# Minibinder substitutions against a GCN5-related N-acetyltransferase

Target, a GCN5-related N-acetyltransferase: MSSIPTDSYPAQYESRLTLKNGRQVLLRPIRHTDGPLLVDLFNKISPDSIYFRFLRPLQSLPEAMVHRFTHVDYRTEFALVAAVEEDGKDAVIAVGRYGYNPDDEHTDFAIAVRDDWQRLGLGRALLRRVLEIGSEHGIRRFWSLIDVRNENMRRMLAELGYEVRYSLRDGLFHTEILV

Starting binder: DKIDELANRILNEAAEQFPGGVNFLIVFNVKNGKYSLPFSIEAKDPDDEDIKRRAKEFAEKFRRLLREIERQ

Structure prediction before any mutation:
């Protein structure tokens, strides 16, 4: 076996998480084959959750986006999914990610949790792990645009224990987490 | 929990009272398990006296509330 890894799947980041209601989920890195599971997640989140994730109404997840979200180098772009079994099939019910944005040279972060799995501590646990993983790769600053009405996101960020800076512009908080 | 509630209130009220016209920054800072909540709010247009007055009143109100929490 070759001793030189090339974007191999980082299985060391797999773990199980027990939520506040006692249910368990699998946390694992995104796989390049997860496209159908991300589409399924998108089709099962509310319009408000879509807006808070993408800051615009979006009726379907474009194929280019699906490809970009699933084909990551696990270093400068990374995603961790929460997976469960539903009706005998795998389902992704949440995703947290970070990715380098060449337009502003920032590492952006994002998180989406399926509405019926919200307020169980999953979003915070997922985001914490994603930021920890990014920090292991040397990333010290994570950025996002957060709609001012997204109180759940602000509460989540406040509970992480990192320094968070919010600048208000045009109904959006330009948000920076320093790790 | 009290500081988190004040921080959220500052963010909500800033967004409601100033949909535009200000430069607003707040830092939710954690140091050795202690929180600080420095913030600034300033009119973008230095000639807009209404926005300047309202931003000043906003800042005075919330800095007073923050000092009250810190004394507990």
């Amino acid at each position: 076996m070759s001793s030189i890894p090339t974007d191999s799947y980082p299985a060391q980041y797999e773990s199980r998480l027990t939520l506040k209601n006692g249910r368990q989920v699998l946390l694992r890195p995104i796989r390049h084959t997860d496209g159908p599971l991300l589409v399924d997640l998108f089709n099962k989140i509310s319009p408000d959750s879509i807006y808070f994730r993408f800051l615009r109404p979006l009726q379907s997840l474009p194929e280019a986006m699906v490809h970009r979200f699933t084909h990551v180098d696990y270093r400068t772009e990374f995603a961790l999914v929460a997976a469960v079994e539903e009706d005998g099939k795998d389902a992704v019910i949440a995703v947290g990610r970070y990715g380098y944005n060449p337009d502003d040279e920032h590492t952006d972060f994002a998180i989406a949790v399926r509405d019926d799995w919200q307020r169980l501590g999953l979003g915070r646990a997922l985001l914490r792990r994603v930021l920890e993983i990014g920090s292991e790769h040397g990333i010290r600053r994570f950025w996002s645009l957060i709609d001012v009405r997204n109180e759940n996101m602000r509460r989540m960020l406040a509970e992480l224990g990192y320094e968070v800076r919010y600048s208000l512009r045009d109904g959006l908080f330009h948000t920076e987490i320093l790790v | 929990d009290k500081i988190d509630e004040l921080a959220n209130r500052i963010l909500n009220e800033a967004a409601e009272q100033f949909p535009g016209g200000v430069n607003f920054l707040i830092v939710f800072n954690v140091k050795n398990g202690k929180y600080s909540l420095p913030f600034s709010i300033e009119a973008k247009d230095p000639d807009d006296e209404d926005i300047k007055r309202r931003a000043k009143e906003f800042a005075e109100k919330f800095r007073r509330l923050l000092r009250e929490i810190e004394r507990q």

All structures and binding outcomes described here are computed predictions, not measurements.

## The binder's first strand and first helix

In the starting binder, the first parent, Phe24 lies against target Leu168 and shares a backbone hydrogen bond with it, while Asn29 touches target Glu163. Is the Phe24→Trp + Asn29→Arg design predicted to hold the target more tightly?

Result: Seemingly not; its modelled grip loosens. No reliable pose emerges. Tryptophan may be too bulky beside Leu168, but the two effects cannot be separated.

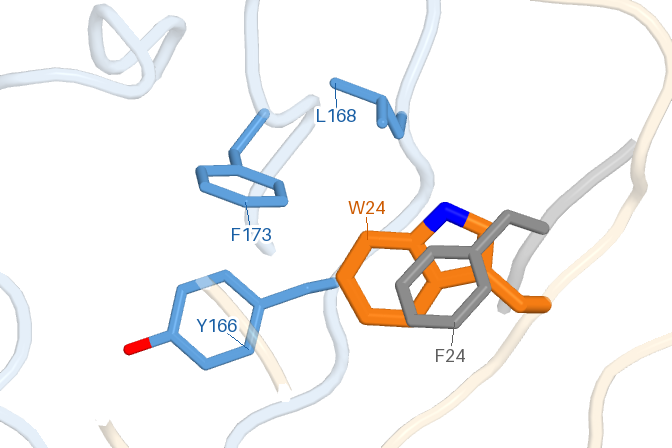
Phe24→Trp, with the old side chain in gray, the new one in orange, and target Tyr166, Leu168 and Phe173 in blue. The close-ups each come from a single predicted structure, whose polar contacts are dashed; the description keeps to bonds found in a majority of the models.

Binder Ala15, on the helix, meets target Val148, and Val27, on the strand, rests against target Glu163 and Arg165. Were the binder to carry Ala15→Lys + Val27→Leu, how would it fare?

Result: Likely far worse than the parent. Its placement is uncertain. A long, charged lysine plausibly suits the nonpolar Val148 poorly, and leucine favors strands less than valine does.

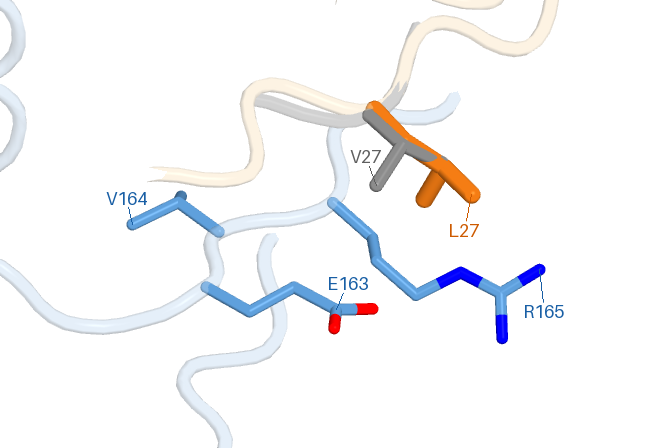
Val27→Leu, overlaid on the parent's pose, beside target Glu163, Val164 and Arg165.

Binder Ala14 grazes target Leu168, while Phe28 contacts target Ala158 and Val164, pairing with the latter's backbone. Would Ala14→Tyr + Phe28→Met make the binder better?

Result: Probably not; it looks worse. With no dependable pose, contacts cannot explain why, though tyrosine may crowd a spot where alanine fits.

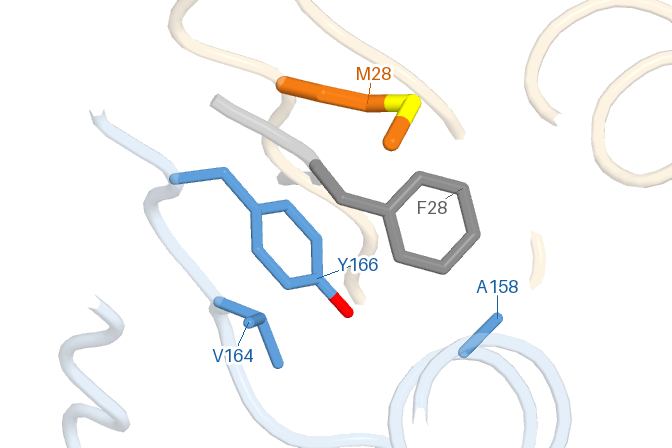
Phe28→Met near target Ala158, Val164 and Tyr166.

Binder Ala15 sits against target Val148, whereas binder Val22 has no consistent partner. Does Ala15→Ile + Val22→Ile show enhanced predicted affinity over the parent?

Result: No, predicted affinity is diminished. The binder again cannot be placed reliably. Two setbacks involving larger residues at position 15 suggest that space there is limited.

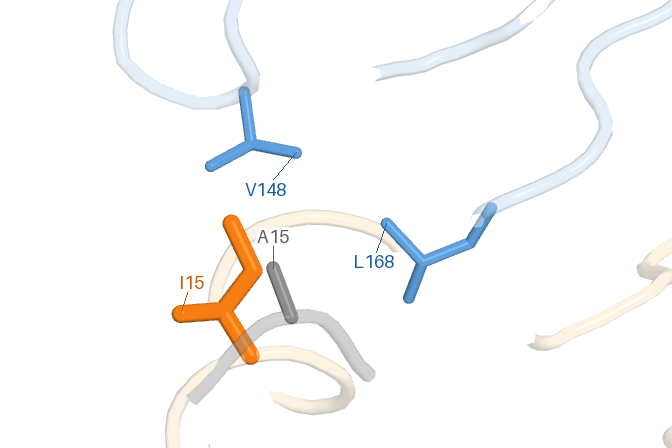
Ala15→Ile, overlaid on the parent's pose, with target Val148 and Leu168.

## Along the target's helix and neighboring strand

Binder Phe24 and Phe28 pair with the backbones of target Leu168 and Val164, and Phe28 also touches target Ala158. Is Phe24→Ile + Phe28→His expected to tighten the binder's hold?

Result: Seemingly not; the predicted grip stays similar. The pose shifts, so that binder Ile24 pairs with target Tyr166, Val22 with target Leu168, and Pro19 with target Asp170. His28 nestles among target Leu157, Ala158, Gly161 and Val164. These gains may offset contacts lost by binder Ile26, Val27 and Asn29. The parent is kept.

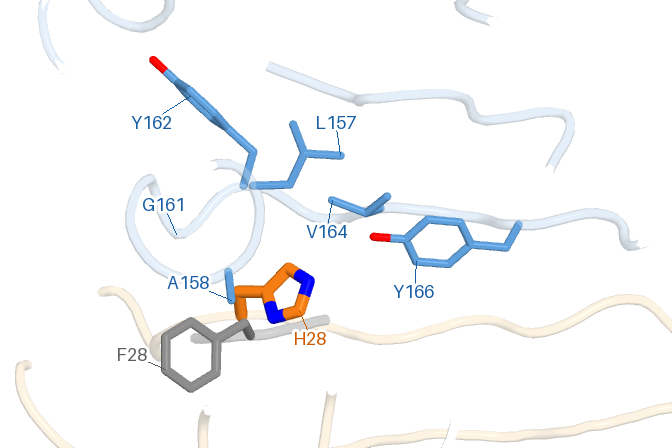
Phe28→His, with the parent overlaid on the new pose, near target Leu157, Ala158, Gly161 and Val164.

Binder Asn12 hydrogen-bonds to target Glu151 and Arg154, and Phe28 leans on target Ala158 and Val164. How would a binder carrying Asn12→Tyr + Phe28→Lys fare?

Result: Likely on par with the parent, which stays. Tyr12 only brushes Arg154, binder Asn8 loses its bond to that arginine, and Asn29 leaves target Glu163. Perhaps in compensation, Lys28 keeps the Val164 pairing and bonds to the backbone of Ala158, against which binder Asp4 now settles. An aromatic ring appears dispensable at position 28.

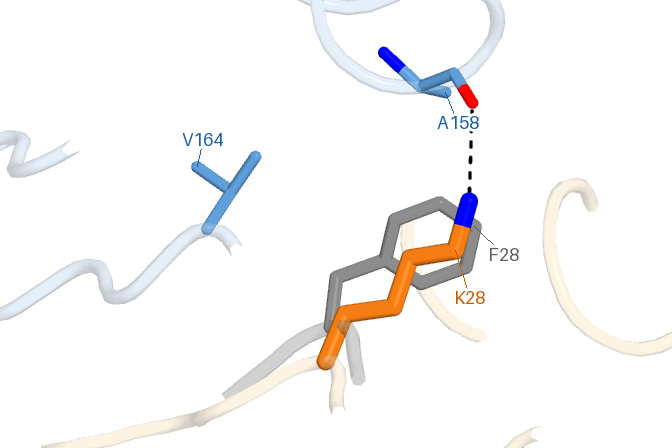
Phe28→Lys beside target Ala158 and Val164.

Binder Asn8 hydrogen-bonds to target Arg154, and Leu11 tucks against target Arg154, Tyr166 and Phe173. Would Asn8→Lys + Leu11→Thr improve the binder?

Result: Probably not; it looks worse. No trustworthy pose is found. Lysine may repel Arg154, and the small, polar threonine probably covers the two aromatic rings less well than leucine.

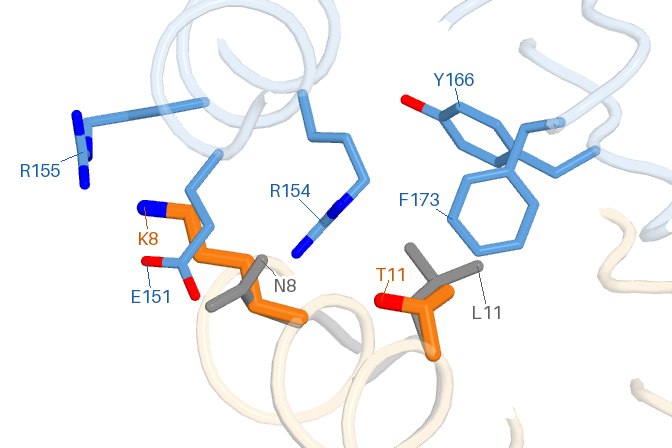
Asn8→Lys + Leu11→Thr, overlaid on the parent's pose, with target Arg154, Tyr166 and Phe173.

Binder Asp4 scarcely reaches target Ala158, while Val27 lies across target Glu163 and Arg165. Does Asp4→Ile + Val27→Ile enhance the computed affinity?

Result: Yes, computed affinity is greatly enhanced, and this design becomes the parent. Ile4 sits against Ala158, and Ile27 keeps both of valine's partners. Binder Glu5 gains a salt bridge to target Arg155, although Phe28 no longer packs against target Val164. A nonpolar residue plausibly suits the alanine's methyl group better than aspartate, while Ile27 adds surface and retains the β-branching (a fork next to the backbone) that strands favor. Either substitution, or both, could be responsible.

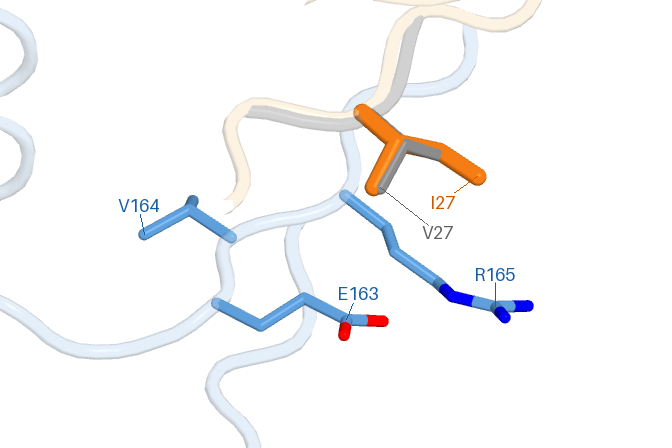
Val27→Ile alongside target Glu163, Val164 and Arg165.

## Around target Tyr166 and Arg154

Binder Leu25 skims target Arg165, Tyr166 and Ser167, and Ile26 meets target Tyr166 through both backbone and side chain. Is Leu25→Ile + Ile26→Val modelled to grip more tightly?

Result: Seemingly not; the modelled grip is similar, and neither substitution is kept. Ile25 lightly touches Tyr166 and Ser167. Val26 gives up the side-chain contact but preserves the backbone hydrogen bond, which may be the more useful of the two.

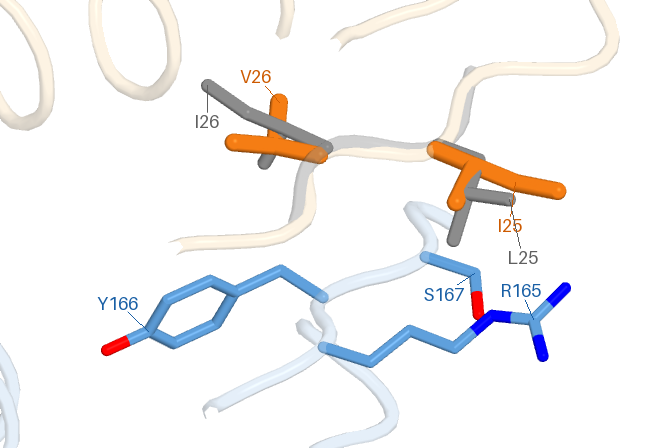
Leu25→Ile + Ile26→Val opposite target Arg165, Tyr166 and Ser167.

Binder Ala15 contacts target Val148, and Ile26 pairs with and rests on target Tyr166. Were the binder to carry Ala15→Leu + Ile26→Leu, how would it compare?

Result: Likely worse than the parent. Both leucines keep the old contacts, and Leu15 also reaches target Leu168, but binder Leu11 comes away from target Arg154. Extra bulk at position 15 may nudge the helix outward, or losing β-branching at 26 may weaken the strand.

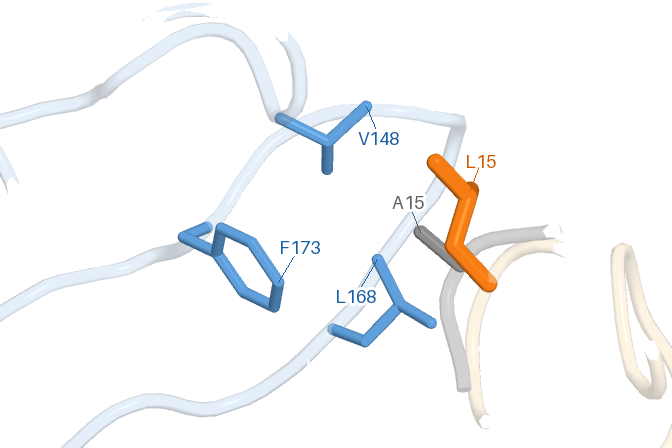
Ala15→Leu among target Val148, Leu168 and Phe173.

Binder Leu11 covers target Arg154, Tyr166 and Phe173, and Val30 touches target Gly161. Would Leu11→Lys + Val30→Tyr make a better binder?

Result: Probably not; it looks far worse. Both residues keep their neighbors, and binder Ala15 and Phe24 even gain contacts with target Leu168 and Phe173, respectively. However, Lys11 brings a positive charge close to Arg154. Repulsion and the cost of partly burying that charge are likely causes, though Tyr30 may contribute.

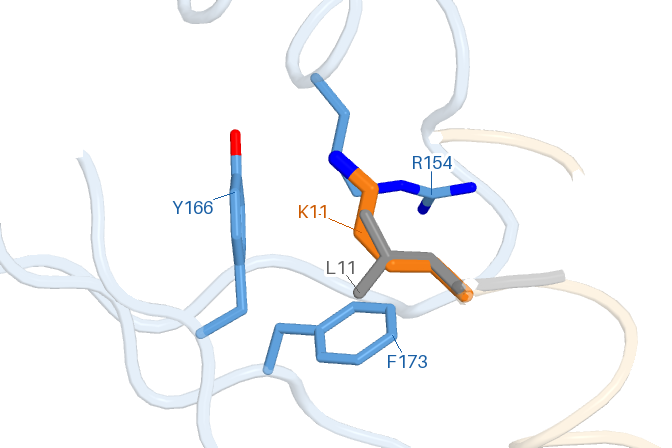
Leu11→Lys facing target Arg154, Tyr166 and Phe173.

Binder Asn8 bonds to target Arg154, while Phe18, in a loop, just brushes target Leu168. Does Asn8→His + Phe18→Tyr show enhanced predicted affinity?

Result: No, predicted affinity is sharply diminished. The pose is too uncertain to reveal a cause. Histidine's ring may fit beside Arg154 less well than a compact amide.

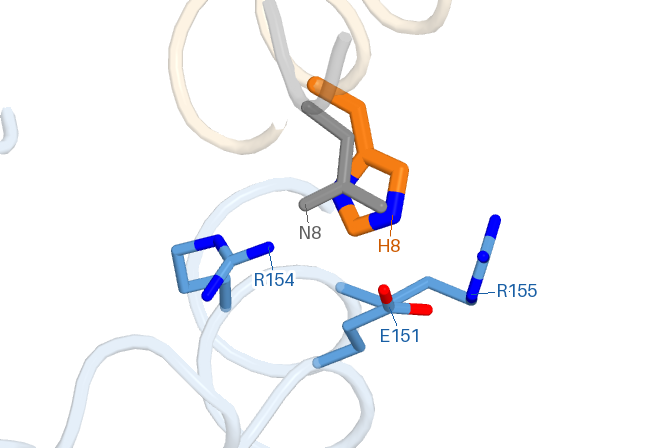
Asn8→His near target Glu151, Arg154 and Arg155.

## The target strand from Glu163 to Leu168

Binder Phe24 pairs with and lies on target Leu168, and Ile27 spans target Glu163 and Arg165. Is Phe24→Lys + Ile27→Leu predicted to hold on more tightly?

Result: Seemingly not; the predicted grip loosens greatly. Lys24 merely grazes target Ser167, and Leu27 hardly reaches target Val164 and Arg165. Binder Ile26 and Val30 also lose their packing against target Tyr166 and Gly161. Removing a hydrophobic ring and a β-branched residue together seems to unsettle the whole strand.

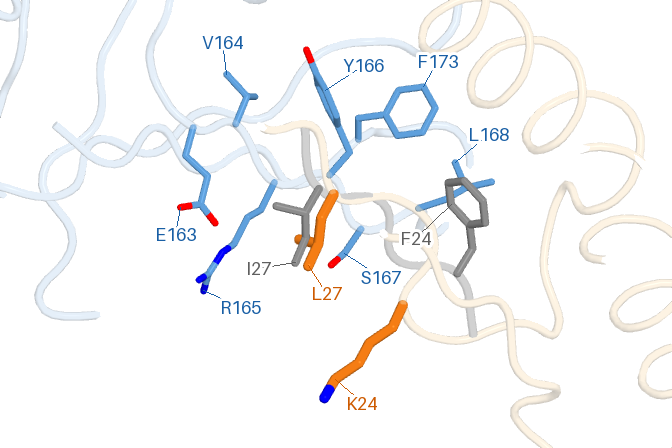
Phe24→Lys + Ile27→Leu along target Glu163 to Leu168, with target Phe173.

Binder Gly20, in a loop, has no lasting target contact, and Asn29 touches target Glu163. How would the binder fare with Gly20→Ser + Asn29→Arg?

Result: Likely better than the parent, which it replaces. Arg29 forms a salt bridge with Glu163, an attraction that seems to outweigh the nearby positive charge of target Arg165. Ser20 still has no regular partner but could stiffen the loop. Arg29 also appeared in the first design, so that setback more plausibly stems from Trp24.

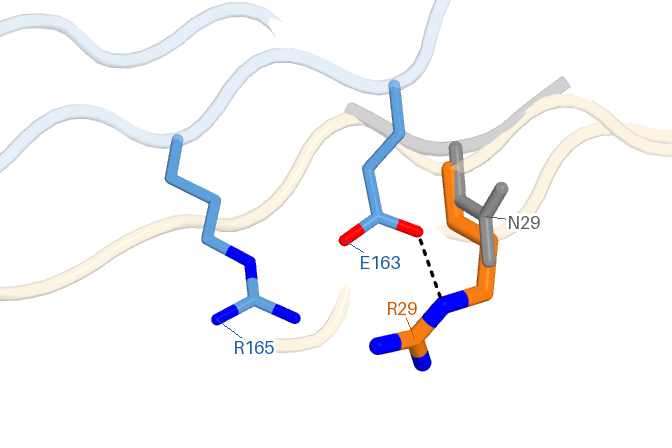
Asn29→Arg beside target Glu163 and Arg165.

Binder Asn12 bonds to both target Glu151 and Arg154, while Phe24 engages target Leu168. Would Asn12→Asp + Phe24→Leu be an improvement?

Result: Probably not; it looks far worse. Asp12 makes a salt bridge with Arg154 but sits near the negative Glu151, and it cannot donate hydrogen bonds as an amide does. Leu24 keeps the Leu168 contacts, yet binder Ile26 stops packing against target Tyr166. Since a design with neutral Tyr12 held level, repulsion is a plausible cause, as is looser strand packing.

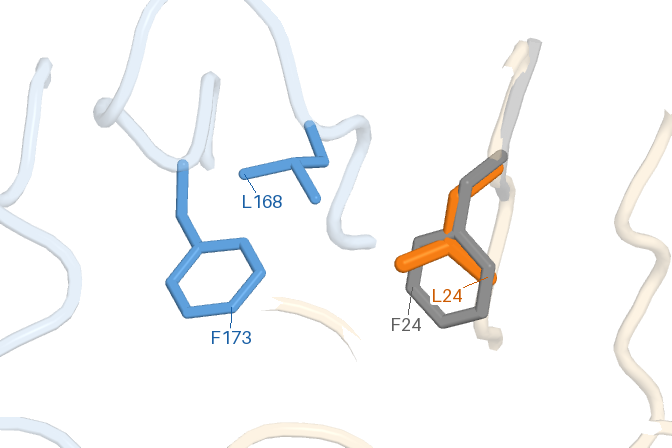
Phe24→Leu next to target Leu168 and Phe173.

Binder Glu5 forms a salt bridge with target Arg155, and Arg29 forms another with target Glu163. Does Glu5→Phe + Arg29→Glu enhance the expected affinity?

Result: No, expected affinity is greatly diminished. Both bridges vanish: Phe5 finds no stable partner, and Glu29 lies against the like-charged Glu163. Poorer charge matching probably explains the drop.

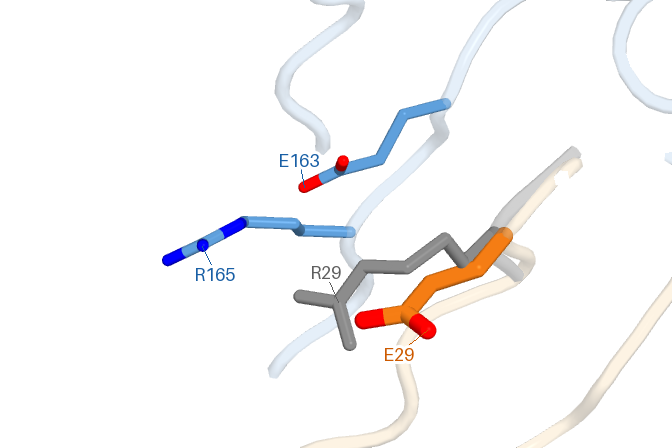
Arg29→Glu with target Glu163 and Arg165.

Binder Ile26 and Phe28 pair with the backbones of target Tyr166 and Val164, and their side chains touch target Tyr166 and Ala158. Is Ile26→Val + Phe28→Ile predicted to hold the target more tightly?

Result: Seemingly yes; the predicted grip tightens, and both substitutions are kept. Val26 and Ile28 retain the backbone bonds but shed those side-chain contacts, while Tyr35, on the binder's second strand, gains a hydrogen bond to the backbone of Ala158. Ile28 may steady the strand and leave room for Tyr35, although it was never tried alone.

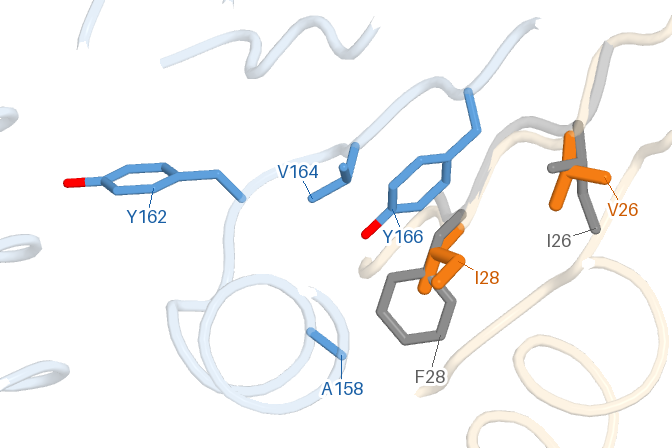
Ile26→Val + Phe28→Ile near target Ala158, Tyr162, Val164 and Tyr166.

## The whole interface

The best design overall carries Asp4→Ile + Gly20→Ser + Ile26→Val + Val27→Ile + Phe28→Ile + Asn29→Arg. It is predicted to bind far better than the starting binder, and its interface is modelled with confidence.

Its sequence: DKIIELANRILNEAAEQFPSGVNFLVIIRVKNGKYSLPFSIEAKDPDDEDIKRRAKEFAEKFRRLLREIERQ

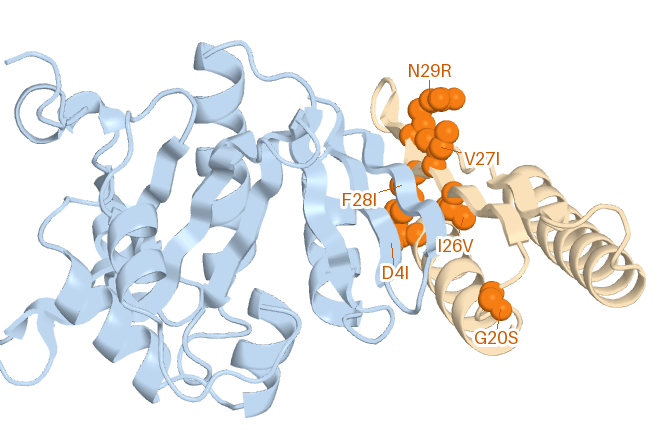
The final complex, with the target in pale blue, the binder in pale orange, and side chains that differ from the start as orange spheres.

Because the substitutions came in pairs, preferences at single positions remain inferences. The predictions favor a binder strand whose positions 26 and 28 pair with the backbones of target Tyr166 and Val164, with β-branched residues from 26 to 28 and Ile27 lying across target Glu163 and Arg165. Around this core, they favor Phe24 against target Leu168, a positive Arg29 opposite target Glu163, and Tyr35 bonding to the backbone of target Ala158.

On the binder's helix, they favor nonpolar Ile4 against target Ala158, hydrophobic Leu11 over target Tyr166 and Phe173, small Ala15 against target Val148, and neutral, polar Asn12 between target Glu151 and Arg154.

The predictions argue against polar or charged residues at binder position 11, larger residues at 15, lysine or histidine at 8, leucine at 27, and tryptophan, lysine or leucine at 24. They also disfavor a negative charge at 12 or 29, where it would face a target glutamate.